Researcher: A phenylalanine flanked by arginines stands out on one helix of our target, an anti-sigma factor antagonist. The starting design is a 93-residue minibinder.

Target sequence: MSIEHAEIHSSEGNLQGGEESVGGDVDVHHDPAPLTRHLRIHRDGGHLVLEFHGEIDVAAASEITPFLDSATGRPTPRVVIDLRPVEFFDCSGLRLLFRARRRVLAQGGTLHLVCTEPLTLRILRITGLAQVLPPSASVAEALSRPEAAGSVETG

Starting binder sequence: SKLTYEEIIELIQEEPEKVPYNILVLQFFPALRVAEIENPEEADYISRKFEALFGVDAKPTKEIYEFLKEVLEPYIDYIKNNPELQEFVEELQ

Co-folded model of the target and the binder:
Amino acid sequence: MSIEHAEIHSSEGNLQGGEESVGGDVDVHHDPAPLTRHLRIHRDGGHLVLEFHGEIDVAAASEITPFLDSATGRPTPRVVIDLRPVEFFDCSGLRLLFRARRRVLAQGGTLHLVCTEPLTLRILRITGLAQVLPPSASVAEALSRPEAAGSVETG
Amino acid sequence: SKLTYEEIIELIQEEPEKVPYNILVLQFFPALRVAEIENPEEADYISRKFEALFGVDAKPTKEIYEFLKEVLEPYIDYIKNNPELQEFVEELQ
Repeated sequence: MSIEHAEIHSSEGNLQGGEESVGGDVDVHHDPAPLTRHLRIHRDGGHLVLEFHGEIDVAAASEITPFLDSATGRPTPRVVIDLRPVEFFDCSGLRLLFRARRRVLAQGGTLHLVCTEPLTLRILRITGLAQVLPPSASVAEALSRPEAAGSVETG
Repeated sequence: SKLTYEEIIELIQEEPEKVPYNILVLQFFPALRVAEIENPEEADYISRKFEALFGVDAKPTKEIYEFLKEVLEPYIDYIKNNPELQEFVEELQ
């Protein structure tokens, strides 16, 4: 069984993808419209994937925060933050990552980070966040990591 | 209108509210990483306080500027002598 990227690969930029996910093995069809222009949320198995989009400045962070808090405030949350669609990432974005990690760890959950953009990877390295929240190249790669290796803290 | 990195380091110590806020907050995270290694209990305290102060409407207050000045004080030599951080800060302006 394979979820062929060709369907997602639709060059029309059509986001509906034609998925049917009720009881199936595939993404939720009828994925909801973006919650804001800076955030999409979908499920991948037992994880909630928060895709950040565009410029993550103060205003974007304010829009994202209530959804981030909802995702990370559950008992034993399983969250992926996907930064691949981010075009700009400053201290507001750093704060969101810091906040998400604190909240997930407080609830005994797991947090994975997906990031491929060289500038954003550089920010993560410079700030030291990459050591405590190591980025993966894809959601699939992130979910294949041992949870203890990527999200463990002693607190 | 651009500040040199040296001017930024001086302002952090004397008049932090004159440093662009995103640049000032950017210095906090590397300093926190050093503090986590050298004094984990203090690092936990300052990280919790940062989240409490920064999480309110994201508008900078005099209180958050004074907090960041105090936190950064022991790490001025570290951030001053961090060429990768300096380079990135200069690119942000």

Modeller: That phenylalanine is the target's F98. Every structure and outcome here is a computational prediction, and none comes from an assay. Each round is compared with the template, meaning the best design so far.

Researcher: Round one changes F to M at position 29, in the binder's second helix. The ring rests against target L94, F98 and T127. What happens?

Modeller: The change is predicted to weaken binding greatly, and the binder has no reliable placement. Methionine is hydrophobic too, but a flexible chain probably cannot fill this patch as a broad ring does. The template stays.

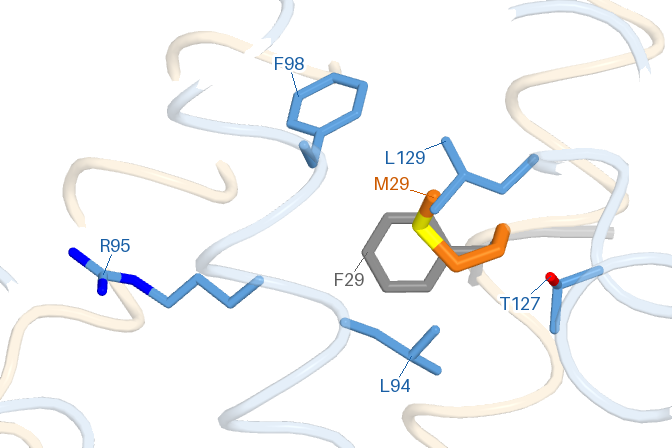
F to M at position 29 near target L94, R95, F98, T127 and L129, with the old side chain gray, the new one orange and target residues blue. Each close-up shows one of several predicted models, with close polar atoms joined by dashes; some don't hold up in repeat predictions, and the text doesn't count them.

Researcher: Round two changes Y to F at position 78, in the fifth helix, where the tyrosine has no lasting contact with the target.

Modeller: This is computed to be strongly favorable, and it becomes the template. The phenylalanine also stays clear of the target. Elsewhere, binder E36 gains a salt bridge to target R101, while binder F88 loses target L119. Removing the hydroxyl may improve the binder's internal packing, but the contacts don't establish a cause.

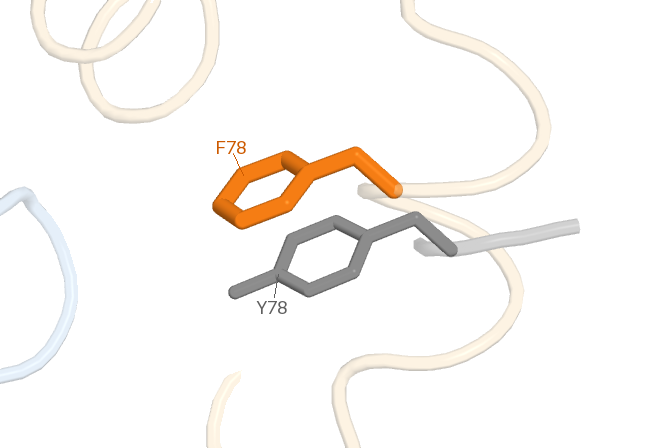
Y to F at position 78, with no target residue near enough to draw.

Researcher: Round three is I to K at position 37, in the second helix. The isoleucine doesn't consistently reach the target.

Modeller: It is predicted to weaken binding, so we keep isoleucine. The lysine grazes target Q131. Binder E51 gains contact with target F98, and binder D44 pairs with target R102, but binder R48 also approaches that arginine. Repulsion between the positive charges may contribute.

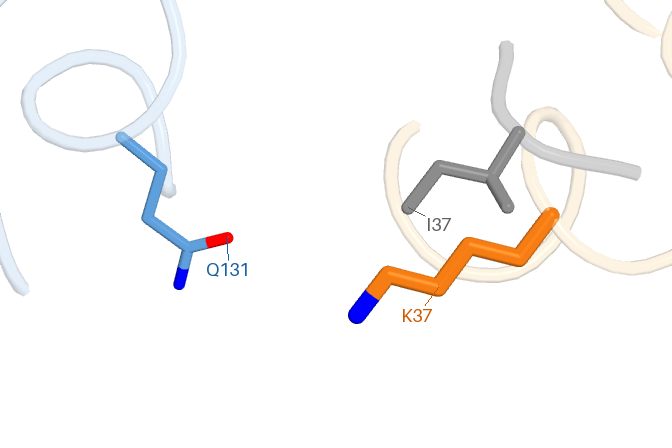
I to K at position 37, beside target Q131.

Researcher: What about round four, L to E at position 32? This second-helix leucine lies against target F98.

Modeller: The change is computed to be highly unfavorable and is dropped. No dependable complex emerges. A carboxylate prefers water, so it is probably a poor substitute for leucine against an aromatic ring.

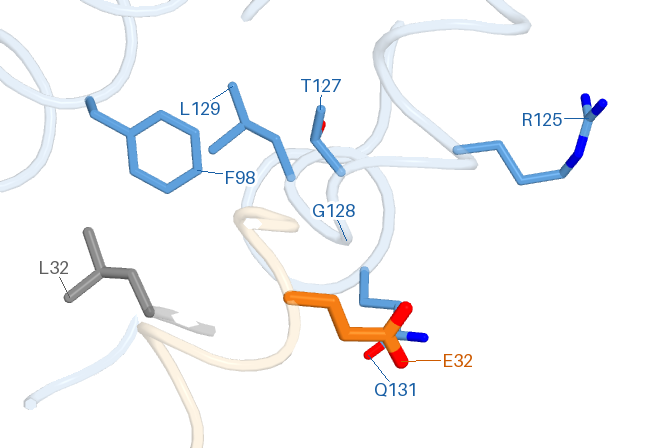
L to E at position 32, with target F98, T127, G128 and L129 among its neighbors.

Researcher: Round five brings F to M at position 29 to the current template, where the ring touches target L94, R95, F98 and T127.

Modeller: Again it is predicted to weaken binding severely, leaving the placement uncertain. Phenylalanine stays. Its shape seems to matter whichever residue occupies binder position 78.

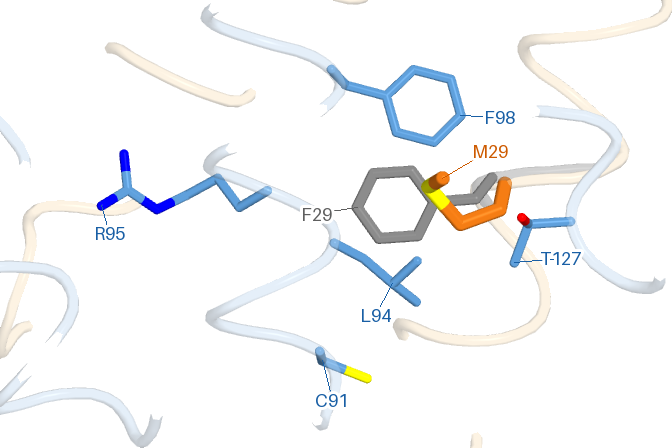
F to M at position 29, among target C91, L94, R95, F98 and T127.

Researcher: Round six changes V to D at position 56, a loop site with no steady partner on the target.

Modeller: That is predicted to strengthen binding, and the template takes it up. The aspartate brushes target V58, S62 and R95. The loop may be more comfortable without valine, and a nearby arginine could suit an acid, but such light contacts leave the reason open.

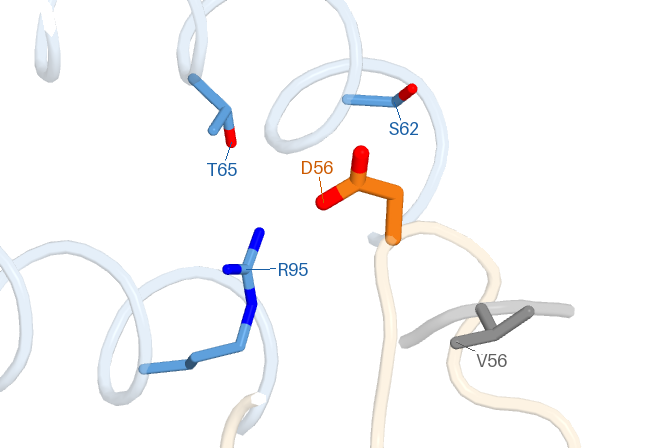
V to D at position 56, near target S62, T65 and R95.

Researcher: In round seven it's F to Q at position 88, in the sixth helix. The ring sits against target R122, I123 and I126.

Modeller: The change is computed to be very unfavorable, and the template stands. The binder shifts, and the glutamine hydrogen-bonds to target Q131. Binder F28 reaches target F98, binder F29 trades target C91 and L94 for G128 and L129, and binder V25 leaves target C91. The ring at 88 probably anchors the pose through nonpolar packing that a polar amide cannot replace.

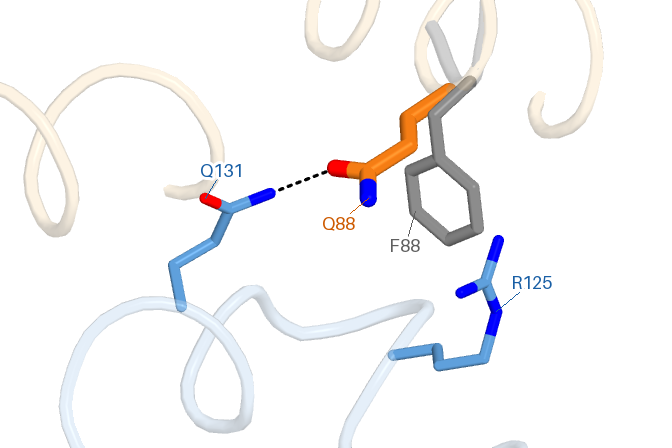
F to Q at position 88, with target R125 and Q131.

Researcher: Round eight returns to L to E at position 32, now with D56 in the binder. The leucine still meets target F98.

Modeller: Binding is predicted to weaken sharply, with no trustworthy pose. The altered loop apparently cannot offset a charge at this hydrophobic contact, so leucine remains.

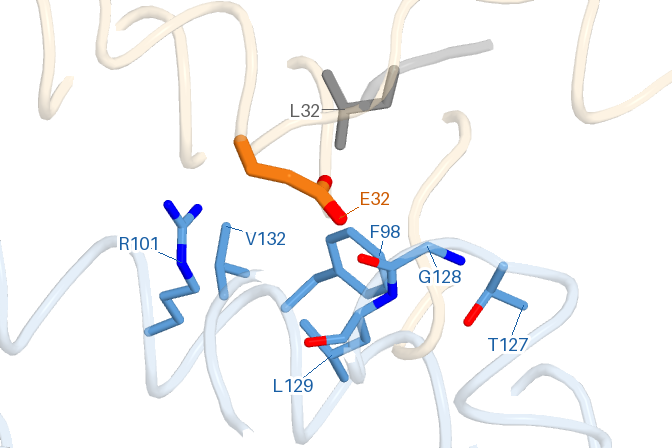
L to E at position 32, near target F98, R101, T127 and V132.

Researcher: Round nine combines P to Y at position 30 with A to Y at position 58. The proline, in the second helix, contacts target T127, and the alanine, in a loop, contacts target V58.

Modeller: Together they are computed to be strongly unfavorable, and neither is kept. Binder Y30 only skims target I126 and T127, binder Y58 hardly reaches target V58, and binder F29 loses target C91. Bulky rings may fit poorly where small residues sat close, though either change could be responsible.

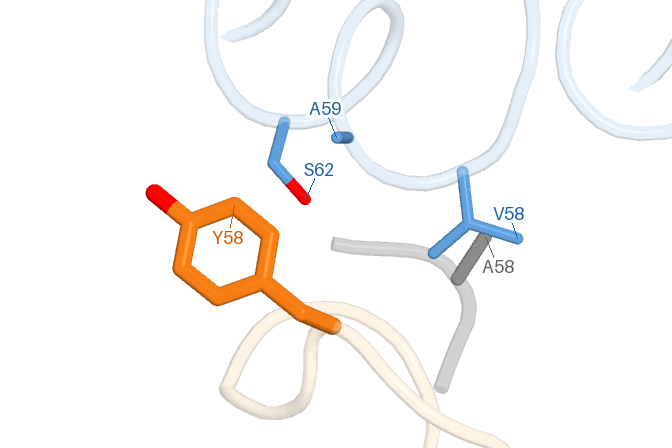
A to Y at position 58, beside target V58, A59 and S62.

Researcher: Round ten pairs R to M at position 33 with D to P at position 56. The second-helix arginine touches target F98, G128 and V132, hydrogen-bonds to the G128 backbone, and lies near the positive R101. The loop aspartate brushes target V58, S62 and R95.

Modeller: The pair is predicted to strengthen binding, and both enter the template. Binder M33 keeps the packing against target F98, G128 and V132, shedding the hydrogen bond and the like-charge encounter. The backbone of binder P56 hydrogen-bonds to target S62. Binder Y21 and N22 now meet target C91 as binder F29 leaves it, and binder A58 moves from target V58 to A61. Less repulsion or a stiffer loop could explain the gain, but the changes can't be credited separately.

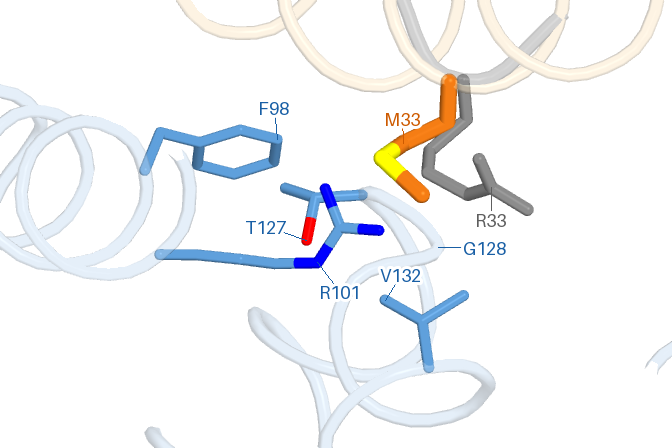
R to M at position 33, among target F98, R101, T127, G128 and V132.

Researcher: Round eleven is L to E at position 32 on this template, the leucine again resting on target F98.

Modeller: Once more it is computed to be highly unfavorable, and the binder finds no convincing position. The same result in different backgrounds suggests that F98 needs nonpolar cover here. We keep leucine.

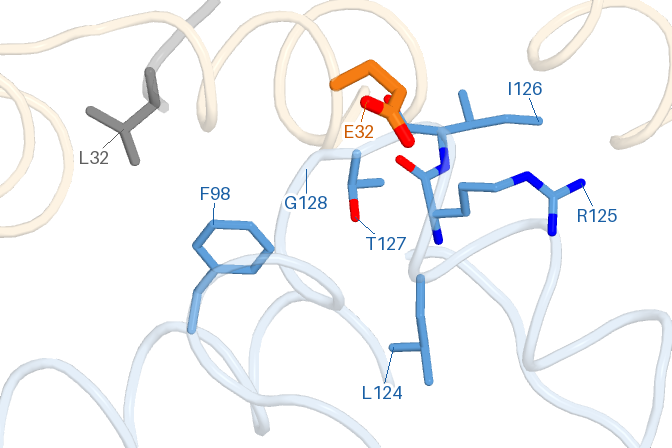
L to E at position 32, near target F98, I126, T127 and G128.

Researcher: Round twelve changes N to D at position 39, in a loop that makes no sustained contact with the target.

Modeller: This is predicted to weaken binding greatly, so it is set aside. The complex becomes uncertain, and the contacts don't say why. Extra negative charge in an already acidic stretch of the binder might unsettle the loop.

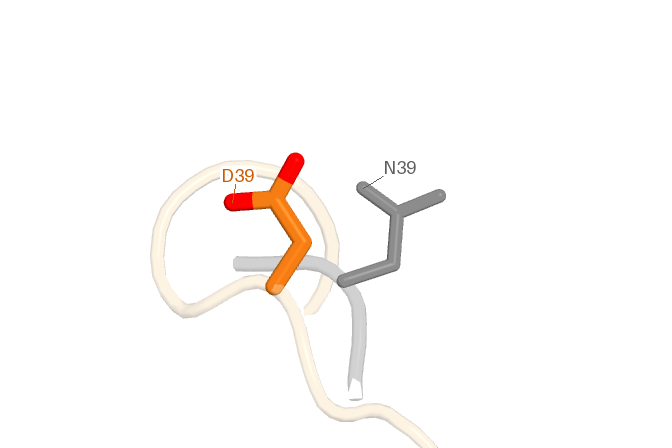
N to D at position 39, with no target residue within drawing range.

Researcher: Round thirteen has V to A at position 25 and D to E at position 44. The second-helix valine contacts target C91, and the third-helix aspartate just reaches target R102.

Modeller: The combination is computed to be very unfavorable, and the template holds. The alanine has no steady contact, while the glutamate still only grazes R102. The pose moves, bringing binder F29 to target C91 and binder E36 into a salt bridge with target R102. Binder N22, R48 and A58 lose target C91, R102 and A61, respectively. Lost valine packing is a plausible cause, though it isn't isolated.

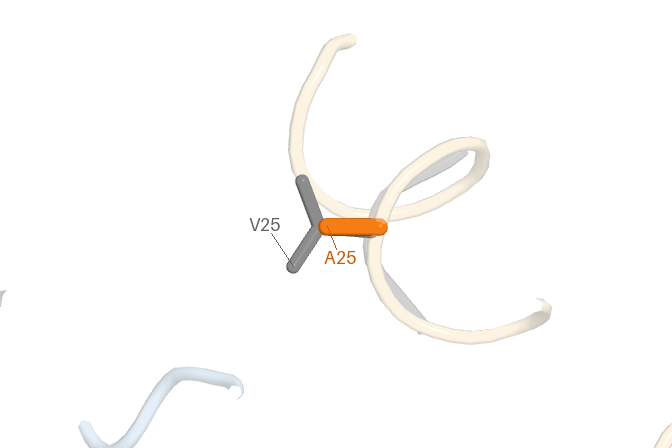
V to A at position 25, with no target residue close enough to show.

Researcher: For round fourteen, take F to R at position 29 and L to Q at position 53. The ring contacts target L94, R95, F98 and T127, while the third-helix leucine has no regular target partner.

Modeller: They are predicted to weaken binding drastically, and both are discarded. No reliable pose remains. Arginine would put positive charge in a hydrophobic patch beside target R95. That fits the ring's apparent importance, although the glutamine may also disturb the binder's fold.

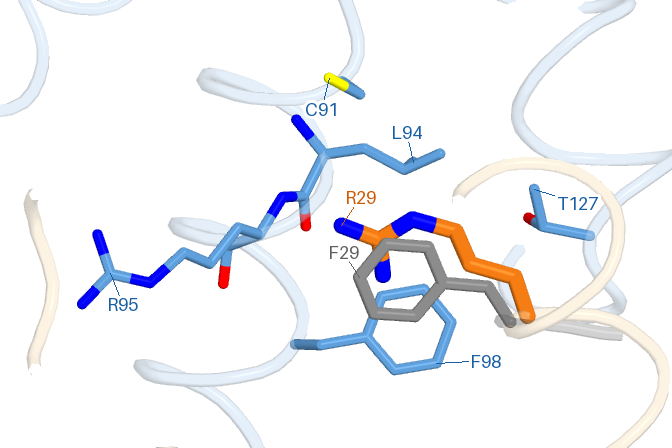
F to R at position 29, facing target C91, L94, R95, F98 and T127.

Researcher: Round fifteen changes F to Y at position 50 and V to R at position 71. The third-helix phenylalanine leans on target R95, and the fourth-helix valine has no lasting target contact.

Modeller: These are computed to be strongly unfavorable together, so the template is unchanged. The binder cannot be placed with confidence. A hydroxyl or a charge might disrupt its hydrophobic packing, but we can't tell which change matters.

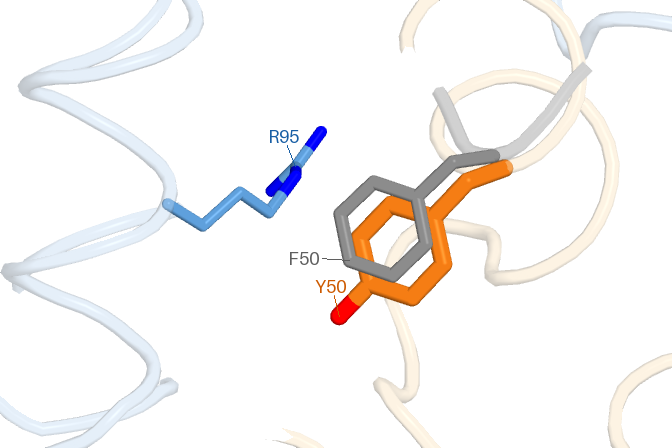
F to Y at position 50, next to target R95.

Researcher: Round sixteen is D to P at position 44, where the third-helix aspartate lightly touches target R102.

Modeller: It is predicted to weaken binding by a wide margin and isn't kept. No credible pose is found. Proline lacks the backbone hydrogen a helix uses for bonding, so distortion seems likelier than the loss of one faint contact.

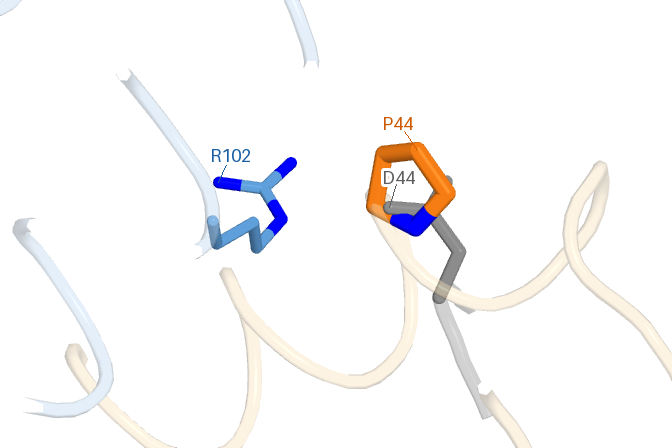
D to P at position 44, next to target R102.

Researcher: Which design comes out best overall?

Modeller: The template from round ten. It carries R to M at position 33, V to P at position 56 by way of D, and Y to F at position 78. It is predicted to bind far more strongly than the start, with a confidently modelled interface.

Final binder sequence: SKLTYEEIIELIQEEPEKVPYNILVLQFFPALMVAEIENPEEADYISRKFEALFGPDAKPTKEIYEFLKEVLEPYIDFIKNNPELQEFVEELQ

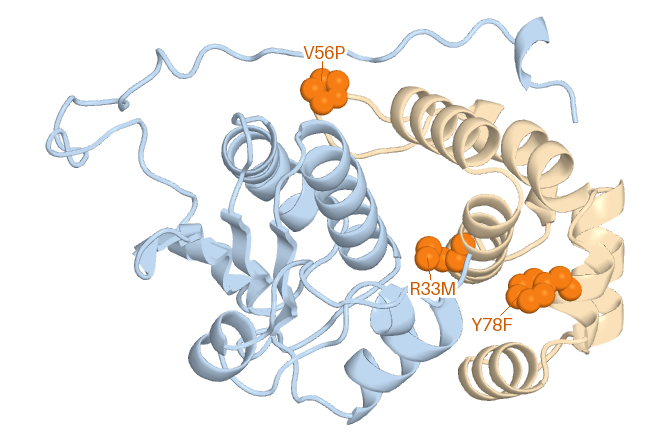
The whole final complex, with the target pale blue, the binder pale orange and side chains that differ from the start as orange spheres.

Researcher: So what does this target want from a binder?

Modeller: The predictions favor hydrophobic cover around target F98, with a phenylalanine ring at binder position 29 and leucine at 32. Another ring, binder F88, suits the patch formed by target L119, R122, I123 and I126. Evidence is less direct for methionine at binder position 33, valine at 25, phenylalanine at 50, and compact residues at 30 and 58, since these changed only in pairs.

Around that packing, the favored design meets arginines with acids: binder E36 pairs with target R101, E51 with target R95 and R99, E84 with target R125, and E91 with target R122. Those bridges are modelled, but none is varied directly. Outside the main patches, the predictions favor phenylalanine at binder position 78, asparagine at 39, and aspartate or, alongside M33, proline at 56. They argue against replacing either anchoring ring with a flexible or polar side chain, and against glutamate at binder position 32, lysine at 37 or proline in the helix at 44.